# Mutations in a nanobody modelled against a Paenibacillus leucine-rich repeat protein

A tyrosine stood out at the site, set on a strand just before a loop bearing adjacent arginine, lysine and aspartate residues. The target was a leucine-rich repeat domain-containing protein from Paenibacillus, possibly one domain of it, and the binder was a 119-residue nanobody. All structures and binding changes were computed, and none was measured in the laboratory.

Target sequence: MKFKIKLLSLAFLGITAISISTAHAETTKLVEDPNLEVAIRDVLQKYSGDITVEDLEKLDTLYQTRKDIKVSSLKGLEYATNLYSLYFANNNISDVSPIANLPKLTKLALGSNKIKDISSLGALPSLTDLSVNHNDIEDVSVLSRSPKLQLLSINHNKIKDISKLGNLKDITFLNIEENQISDISSISSYKSLDRLMANDN

Starting nanobody: QVQLVESGGGLVQAGGSLRLSCTASGRSLFDYALAWFRQAPGKEREFLATVRWPNGITYYMDSVKGRFTISRDKGKNTVYLQMDSLKPEDTAVYYCTAKNLLLDDEEYWGQGTQVTVSS

Structure prediction before any mutation:
Amino acid sequence: MKFKIKLLSLAFLGITAISISTAHAETTKLVEDPNLEVAIRDVLQKYSGDITVEDLEKLDTLYQTRKDIKVSSLKGLEYATNLYSLYFANNNISDVSPIANLPKLTKLALGSNKIKDISSLGALPSLTDLSVNHNDIEDVSVLSRSPKLQLLSINHNKIKDISKLGNLKDITFLNIEENQISDISSISSYKSLDRLMANDN
Amino acid sequence: QVQLVESGGGLVQAGGSLRLSCTASGRSLFDYALAWFRQAPGKEREFLATVRWPNGITYYMDSVKGRFTISRDKGKNTVYLQMDSLKPEDTAVYYCTAKNLLLDDEEYWGQGTQVTVSS
């Protein structure tokens, strides 16, 4: 459907300026990134018509479904109010605000993206597992608002101060390797901690 | 901490079928993608197919698409590779792998199972 239609369109056009894709660019779409749209359509098995709010509400787990494309924008996922798990490592994401207030979001993997600023995250009341490794993050203080964190992977960032994580009483796994952290004394209060990875700071 | 055990390999005639199984233990697979690789003698390991454990979404390399089917059974903690229309070129050791979707630096491998396709 999607890929074969593009080839047929090229065969008929005397100019490349006229396509159904150009007409869609003039309308407001809930999901503007075509690479995010592909992942949503693959998960929902919906390959025709517009992606609706009702469609987005059906998402409980969303994954990178194609190896050869990169997602750059999460816009539209603010309507995915039933999303439990989001796994978009190895993409081009920089803005996490669309997922900032998702009430059921429990597992979030955004490693190897273009993220510098996570302060736009709200309180994620259900979040237990977070990986934002291999980004450019400096300030993790917003994560103190996710009191249920059990697994946190923030390795390969630019973090200097982890005392601002607060008291993560349920945390069992913490990876802070490859940052610029000089003082890890705050982690002595993490009584549930089973595994700590802290090399190269 | 994830242990993977492959089974179902063996000798099969060209045009035949085999079903490989890979049973996982040690941790919940909720956060994992399971995959099959193979390695023929003297060649590098070749990725074949993957399935996302939580929702069952699959991806296949073109070389096996249409002939091989990856699937999983959550109740048995098992991933399968159904291999149909087998060719002598499919002769290899087949490996099951598990990659953590959340912790992208955690990857586990089984010991492999031999598949031999005779002409």

Numbering ran sequentially along each chain, without an antibody scheme. All mutations were in the binder. Each design was built on and compared with the best so far, the working design, and replaced it only if predicted to bind better.

## 1. Position 31

If aspartate 31 was changed to glutamate, the binder was predicted to bind worse. In CDR1, Asp31 had hydrogen-bonded to target Tyr87 and formed a salt bridge with target Lys107, near the like-charged Asp129. Glutamate preserved the charge, but the complex could not be modelled reliably, leaving the cause unknown.

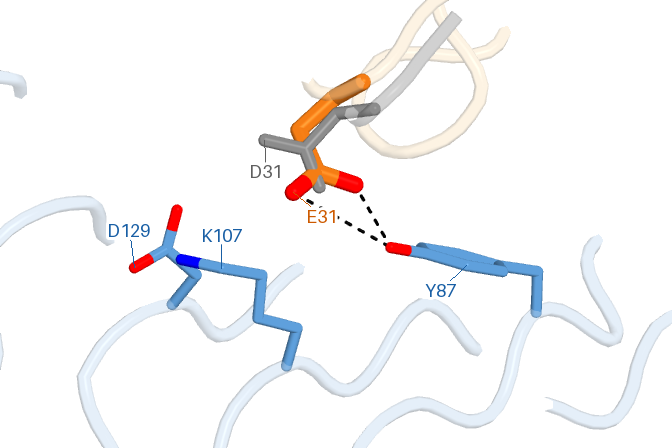
Aspartate 31 to glutamate beside target Tyr87, Lys107 and Asp129, with the old side chain gray, the new one orange and target residues blue. These views use one predicted model apiece and draw its polar contacts as dashes; some don't hold up in repeat predictions, and the text doesn't count them.

## 2. Positions 57 and 59

Evaluating isoleucine 57 to arginine with tyrosine 59 to alanine suggested poorer predicted binding. These CDR2 residues had rested against target Val43 and Lys67, respectively. No dependable binding arrangement emerged, and the two effects could not be separated.

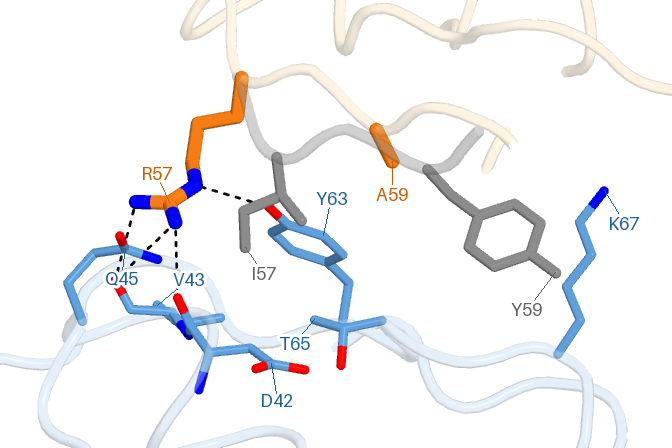
Isoleucine 57 to arginine and tyrosine 59 to alanine, with target Val43, Tyr63 and Lys67.

## 3. Positions 33 and 52

Owing to alanine 33 to isoleucine and arginine 52 to tyrosine, the modelled complex strengthened, and this became the working design. Ala33 in CDR1 had lacked a steady contact, whereas isoleucine reached target Tyr63. In CDR2, Tyr52 gave up the arginine's hydrogen bond to the target Gln64 backbone but kept Tyr63 and added Thr61. Enclosing the target's aromatic ring with largely nonpolar groups plausibly helped, although neither mutation could be credited alone.

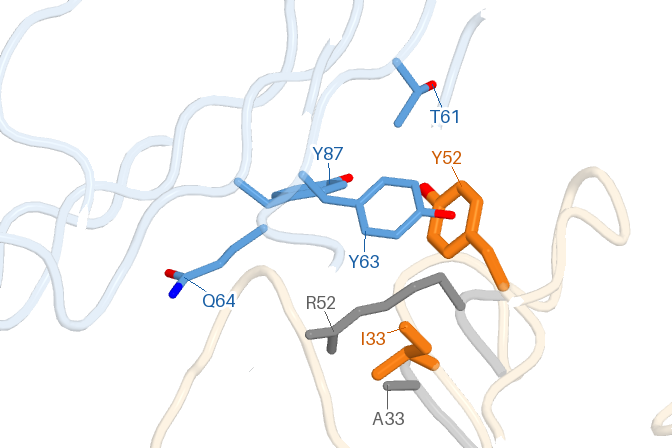
Arginine 52 to tyrosine and alanine 33 to isoleucine, with target Thr61, Tyr63 and Gln64.

## 4. Position 105

Put simply, aspartate 105 to glutamate made the binder stick less tightly in the prediction. Neither side chain held a steady contact from this CDR3 position. Elsewhere, binder Tyr52 moved from target Tyr63 to Tyr87, and binder Asp104 lost its hydrogen bond to target Asn133, so any effect was probably indirect.

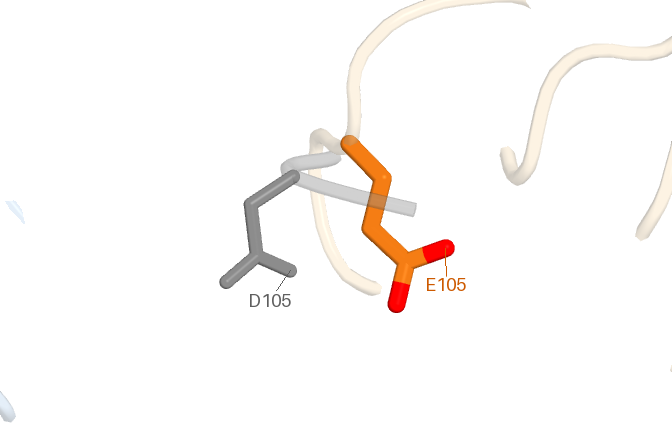
Aspartate 105 to glutamate, with no target residue near enough to be drawn.

## 5. Positions 57 and 102

In this model, isoleucine 57 to phenylalanine with leucine 102 to valine appeared to leave the binder worse at binding. Phe57 settled on target Val43, which isoleucine had only grazed. In CDR3, Val102 kept target Tyr87 and a backbone hydrogen bond to Ser131 but no longer reached Asp129 or Leu151. Binder Leu101 also left target Tyr63, and these losses may have outweighed the added CDR2 contact.

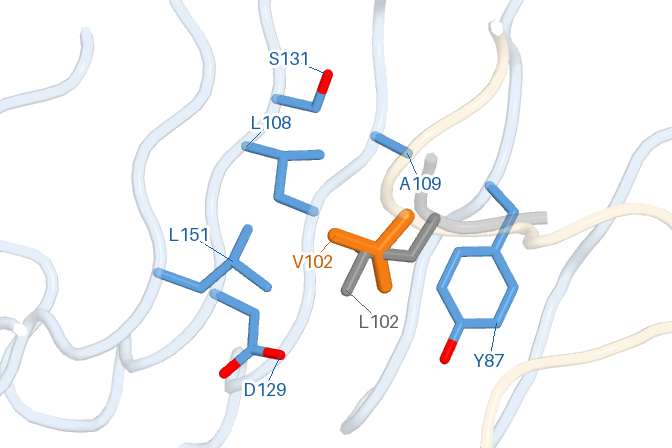
Leucine 102 to valine, with target Tyr87, Asp129, Ser131 and Leu151.

## 6. Positions 103 and 104

Against the working design, leucine 103 to isoleucine with aspartate 104 to serine likely lost on predicted binding. Either residue at CDR3 position 103 lay against target Leu151. Asp104 had touched target Ala89 and hydrogen-bonded to Asn133, whereas serine only brushed Asn133. That was the visible loss, but the altered branching at 103 could also have mattered.

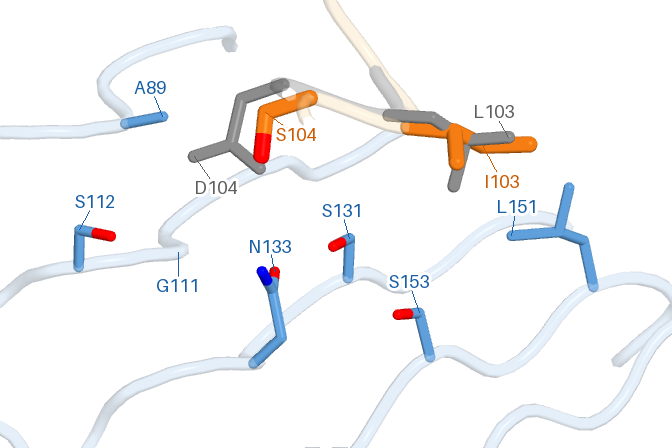
Aspartate 104 to serine and leucine 103 to isoleucine, with target Ala89, Asn133 and Leu151.

## 7. Positions 57 and 102

If isoleucine 57 became threonine and leucine 102 became isoleucine, binding was expected to worsen. Thr57 leaned on target Tyr63, while Ile102 exchanged target Leu151 for Lys107, Leu108 and Ala109. Despite that broader footprint, binder Leu101 again lost target Tyr63, possibly because branching near the backbone at 102 repositioned the loop.

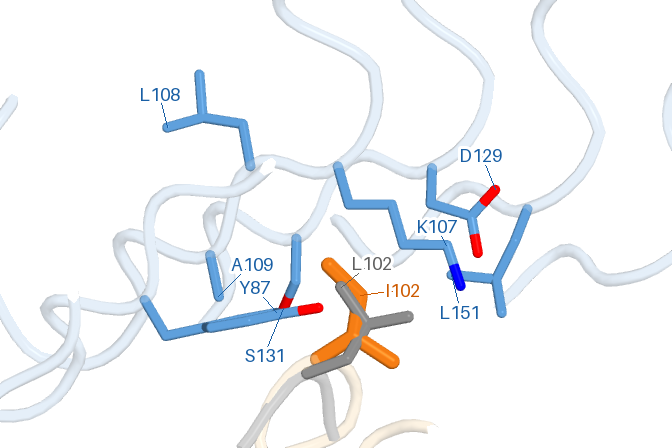
Leucine 102 to isoleucine, with target Tyr87, Lys107, Leu108, Ala109 and Leu151.

## 8. Position 59

Evaluating tyrosine 59 to alanine alone suggested much better predicted binding, and it entered the working design. The tyrosine had lain against target Arg66, whereas alanine fitted against Asp42 and Thr65. Binder framework Phe47 took over Arg66, binder Thr50 hydrogen-bonded to the target Thr65 backbone, and binder Asp104 gained a hydrogen bond to target Ser112. Removing the ring apparently let the target loop approach more closely. In hindsight, Arg57 was a likely liability in design 2, although positions 33 and 52 also differed there.

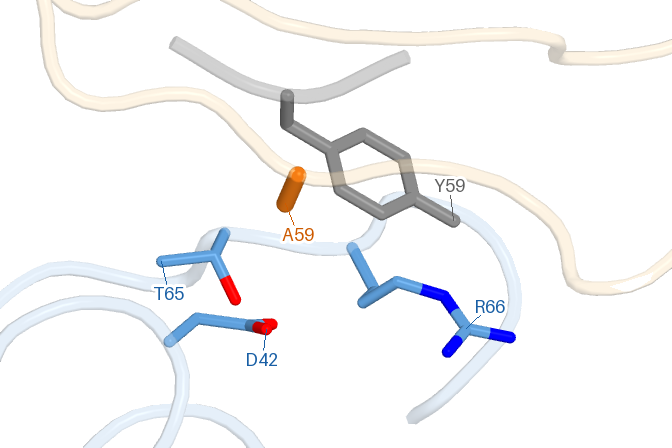
Tyrosine 59 to alanine, with target Asp42, Thr65 and Arg66.

## 9. Positions 57 and 102

Owing to isoleucine 57 to arginine and leucine 102 to isoleucine, the modelled complex weakened sharply. Position 57 traded a hydrophobic contact with target Val43 for Gln45, and position 102 traded target Leu151 for Ala109. Binder Leu101 once more lost target Tyr63, and binder Asp104 lost target Ser112. A charged group probably suited the valine surface poorly, but neither mutation was isolated.

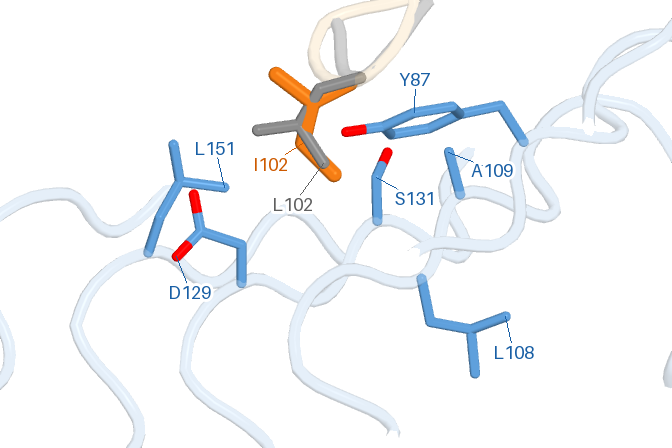
Leucine 102 to isoleucine, with target Tyr87, Ala109, Asp129 and Leu151.

## 10. Positions 31 and 57

Put simply, aspartate 31 to glutamate with isoleucine 57 to tryptophan made the binder stick far less tightly in the model. Glu31 retained the bonds to target Tyr87 and Lys107, and Trp57 touched target Tyr63 as well as Val43. However, the binder shifted, and its framework residues Phe37 and Phe47 lost their hold on the target's Arg66–Lys67 loop. The bulky indole may have propped that side open.

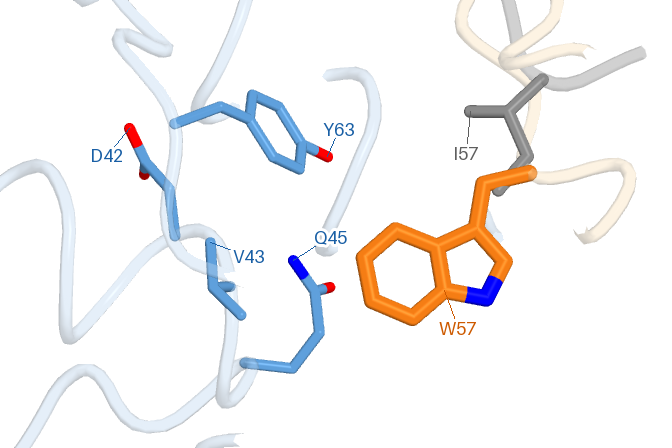
Isoleucine 57 to tryptophan, with target Asp42, Val43, Gln45 and Tyr63.

## 11. Position 59

In this model, alanine 59 to leucine appeared to leave the binder worse at binding. Leucine still met target Asp42 and Thr65, but binder Phe37 and Phe47 lost their contacts with the Arg66–Lys67 loop of the target. Like the original tyrosine, it seemed too large to permit close approach.

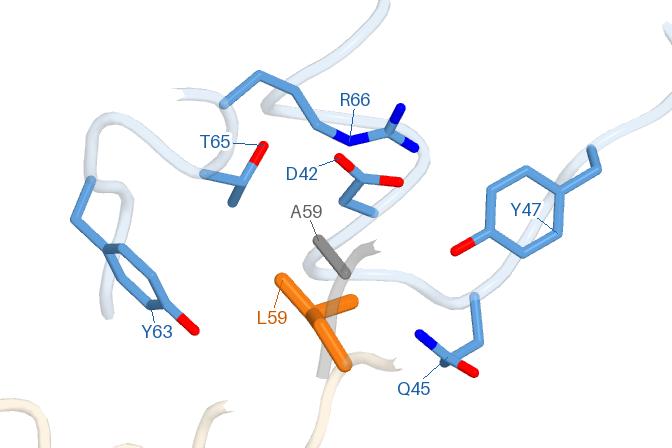
Alanine 59 to leucine, with target Asp42, Thr65 and Arg66.

## 12. Position 33

Against the working design, isoleucine 33 to valine likely lost on predicted binding. Both residues touched target Tyr63, and no contact changed elsewhere. Valine, one carbon smaller, presumably covered the ring less completely.

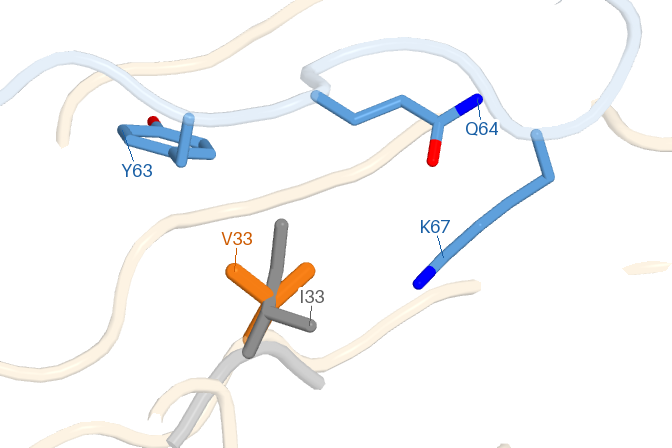
Isoleucine 33 to valine, with target Tyr63, Gln64 and Lys67.

## 13. Position 101

If leucine 101 was changed to arginine, the binder was predicted to bind far worse. This CDR3 leucine had spanned target Tyr63 and Tyr87, and its replacement yielded no trustworthy placement of the binder. A long, charged side chain probably fitted poorly where a compact hydrophobic one had bridged two rings.

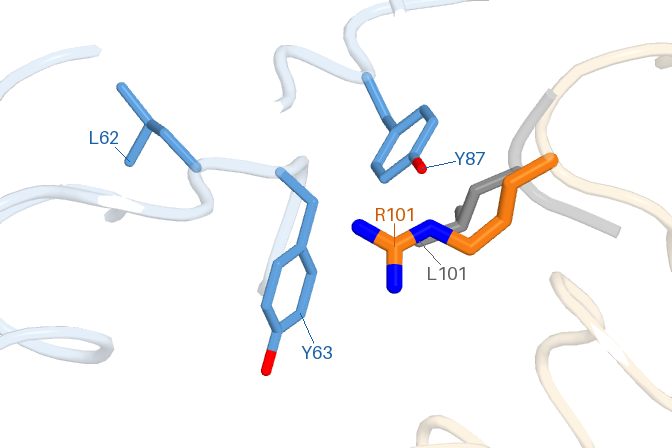
Leucine 101 to arginine, with target Leu62, Tyr63 and Tyr87.

## 14. Positions 35 and 103

Evaluating alanine 35 to proline with leucine 103 to isoleucine suggested much poorer predicted binding. Position 103 only skimmed target Leu151 before and after, while CDR1 position 35 lost its light contact with target Lys67. Binder Phe37, Phe47 and Thr50 each lost a contact with the same target loop. Proline, which lacks a backbone amide hydrogen, may have distorted the supporting strand, though it was not tested alone.

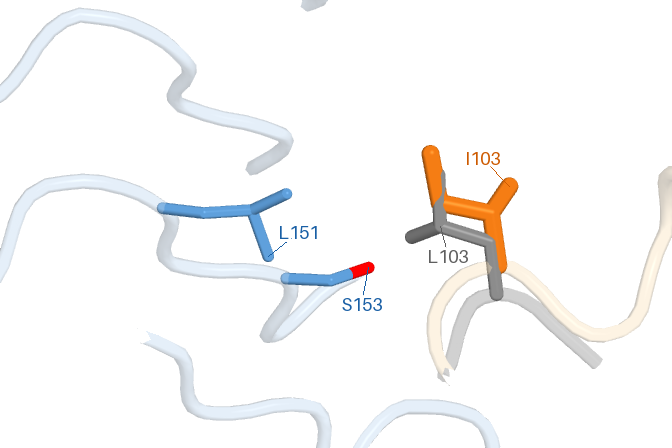
Leucine 103 to isoleucine, with target Leu151 and Ser153.

## 15. Positions 31 and 104

Owing to aspartate 31 to glutamate and aspartate 104 to asparagine, the modelled complex became neither stronger nor weaker, and the working design was retained. Glu31 preserved the bonds to target Tyr87 and Lys107. Asn104 kept target Ala89 and the hydrogen bonds to Ser112 and Asn133, adding Gly111. Unless opposing effects cancelled, position 104 needed no charge, and the penalty for Glu31 in design 1 depended on context.

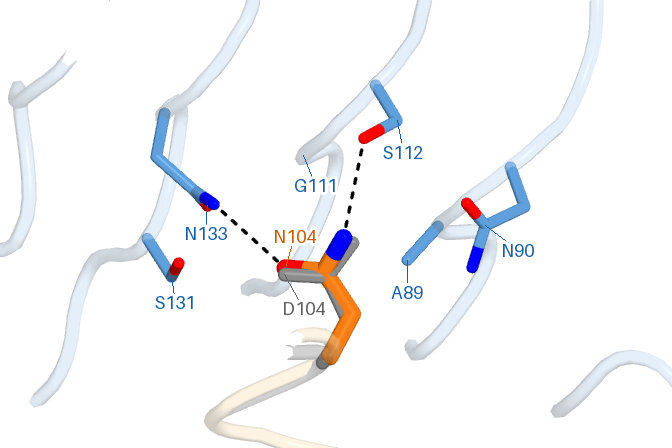
Aspartate 104 to asparagine, with target Ala89, Gly111, Ser112 and Asn133.

## 16. Position 101

Put simply, leucine 101 to tryptophan made the binder stick far less tightly in the prediction. As with arginine, no credible arrangement replaced the one in which leucine joined target Tyr63 and Tyr87. Because tryptophan is also hydrophobic, size and shape were the likely constraints.

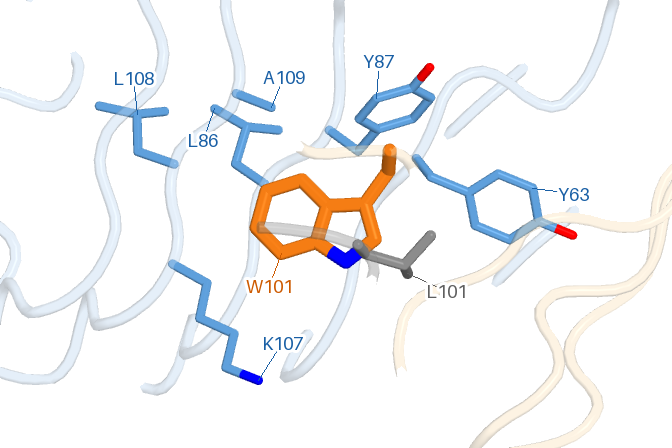
Leucine 101 to tryptophan, with target Tyr63, Tyr87 and Lys107.

## 17. Position 105

In this model, aspartate 105 to glutamate appeared to leave the binder no better or worse at binding, and it was not adopted. Aspartate had only grazed target Asn133, His134 and Asn155, and glutamate made no steady contact. This peripheral placement fitted the tie but did not explain the loss in design 4.

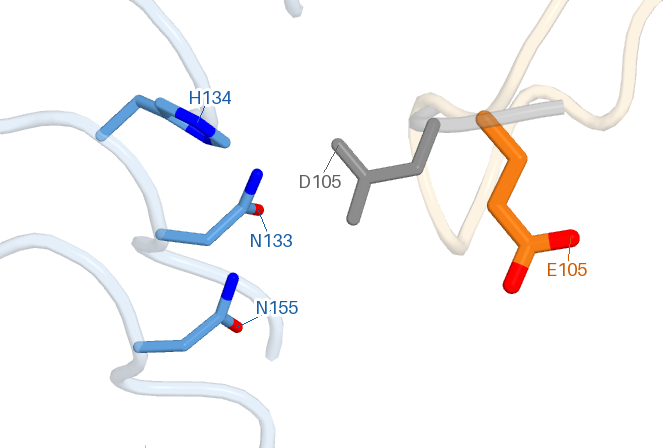
Aspartate 105 to glutamate, with target Asn133, His134 and Asn155.

## 18. Positions 99 and 104

Against the working design, lysine 99 to glutamate with aspartate 104 to alanine likely won on predicted binding, and both were kept. In CDR3, Lys99 had sat near the like-charged target Lys67, whereas glutamate formed a salt bridge with it and hydrogen-bonded to target Asn90. Binder Phe47 also reached target Asp68. Ala104 surrendered the hydrogen bonds to target Ser112 and Asn133, and binder Leu102 lost its backbone bond to target Ser131. Charge reversal offered the clearest explanation, although it was not isolated.

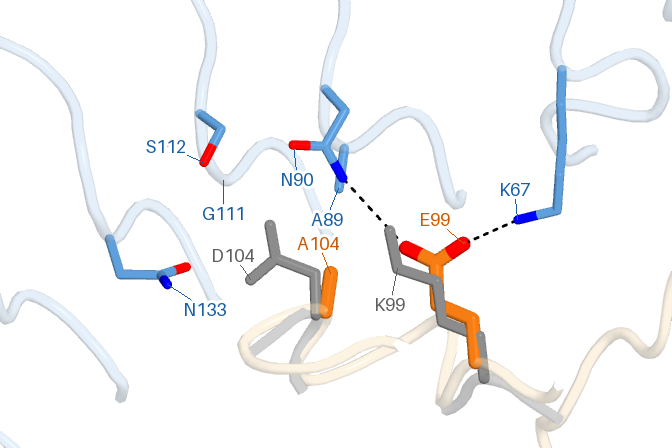
Aspartate 104 to alanine and lysine 99 to glutamate, with target Lys67, Asn90, Ser112 and Asn133.

## Final design and target preferences

Design 18 was the best overall, carrying Ile33, Tyr52, Ala59, Glu99 and Ala104. Its interface was confidently modelled, and its predicted binding far exceeded that of the starting nanobody.

Final sequence: QVQLVESGGGLVQAGGSLRLSCTASGRSLFDYILAWFRQAPGKEREFLATVYWPNGITAYMDSVKGRFTISRDKGKNTVYLQMDSLKPEDTAVYYCTAENLLLADEEYWGQGTQVTVSS

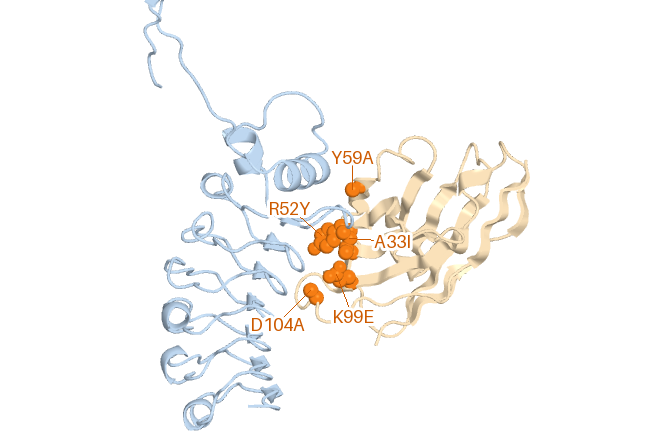
The final complex, with the target pale blue, the binder pale orange and side chains differing from the start as orange spheres.

The predictions favored close nonpolar packing around target Tyr63 and Tyr87, supplied by binder Ile33, Tyr52, Leu101 and Leu102. An acidic residue at binder position 31 paired with target Tyr87 and Lys107, while binder Leu103 covered target Leu151.

The target loop from Thr65 to Asp68 appeared to need room. Alanine at binder position 59 was favored, allowing framework Phe37 and Phe47 to pack against the loop and Thr50 to bond to its backbone. Target Lys67 was best served by acidic partners, binder Glu99 and Glu107. Binder position 104 could forgo its hydrogen bonds, at least alongside Glu99.

The predictions argued against larger residues at binder positions 59 and 101 and against shortening Ile33. Designs that replaced Ile57, Leu102 or Leu103, or placed proline at 35, also fared worse, although those mutations were tested only in pairs. Extra contacts at a mutated residue did not help when the binder lost its hold on target Tyr63 or the Arg66–Lys67 loop.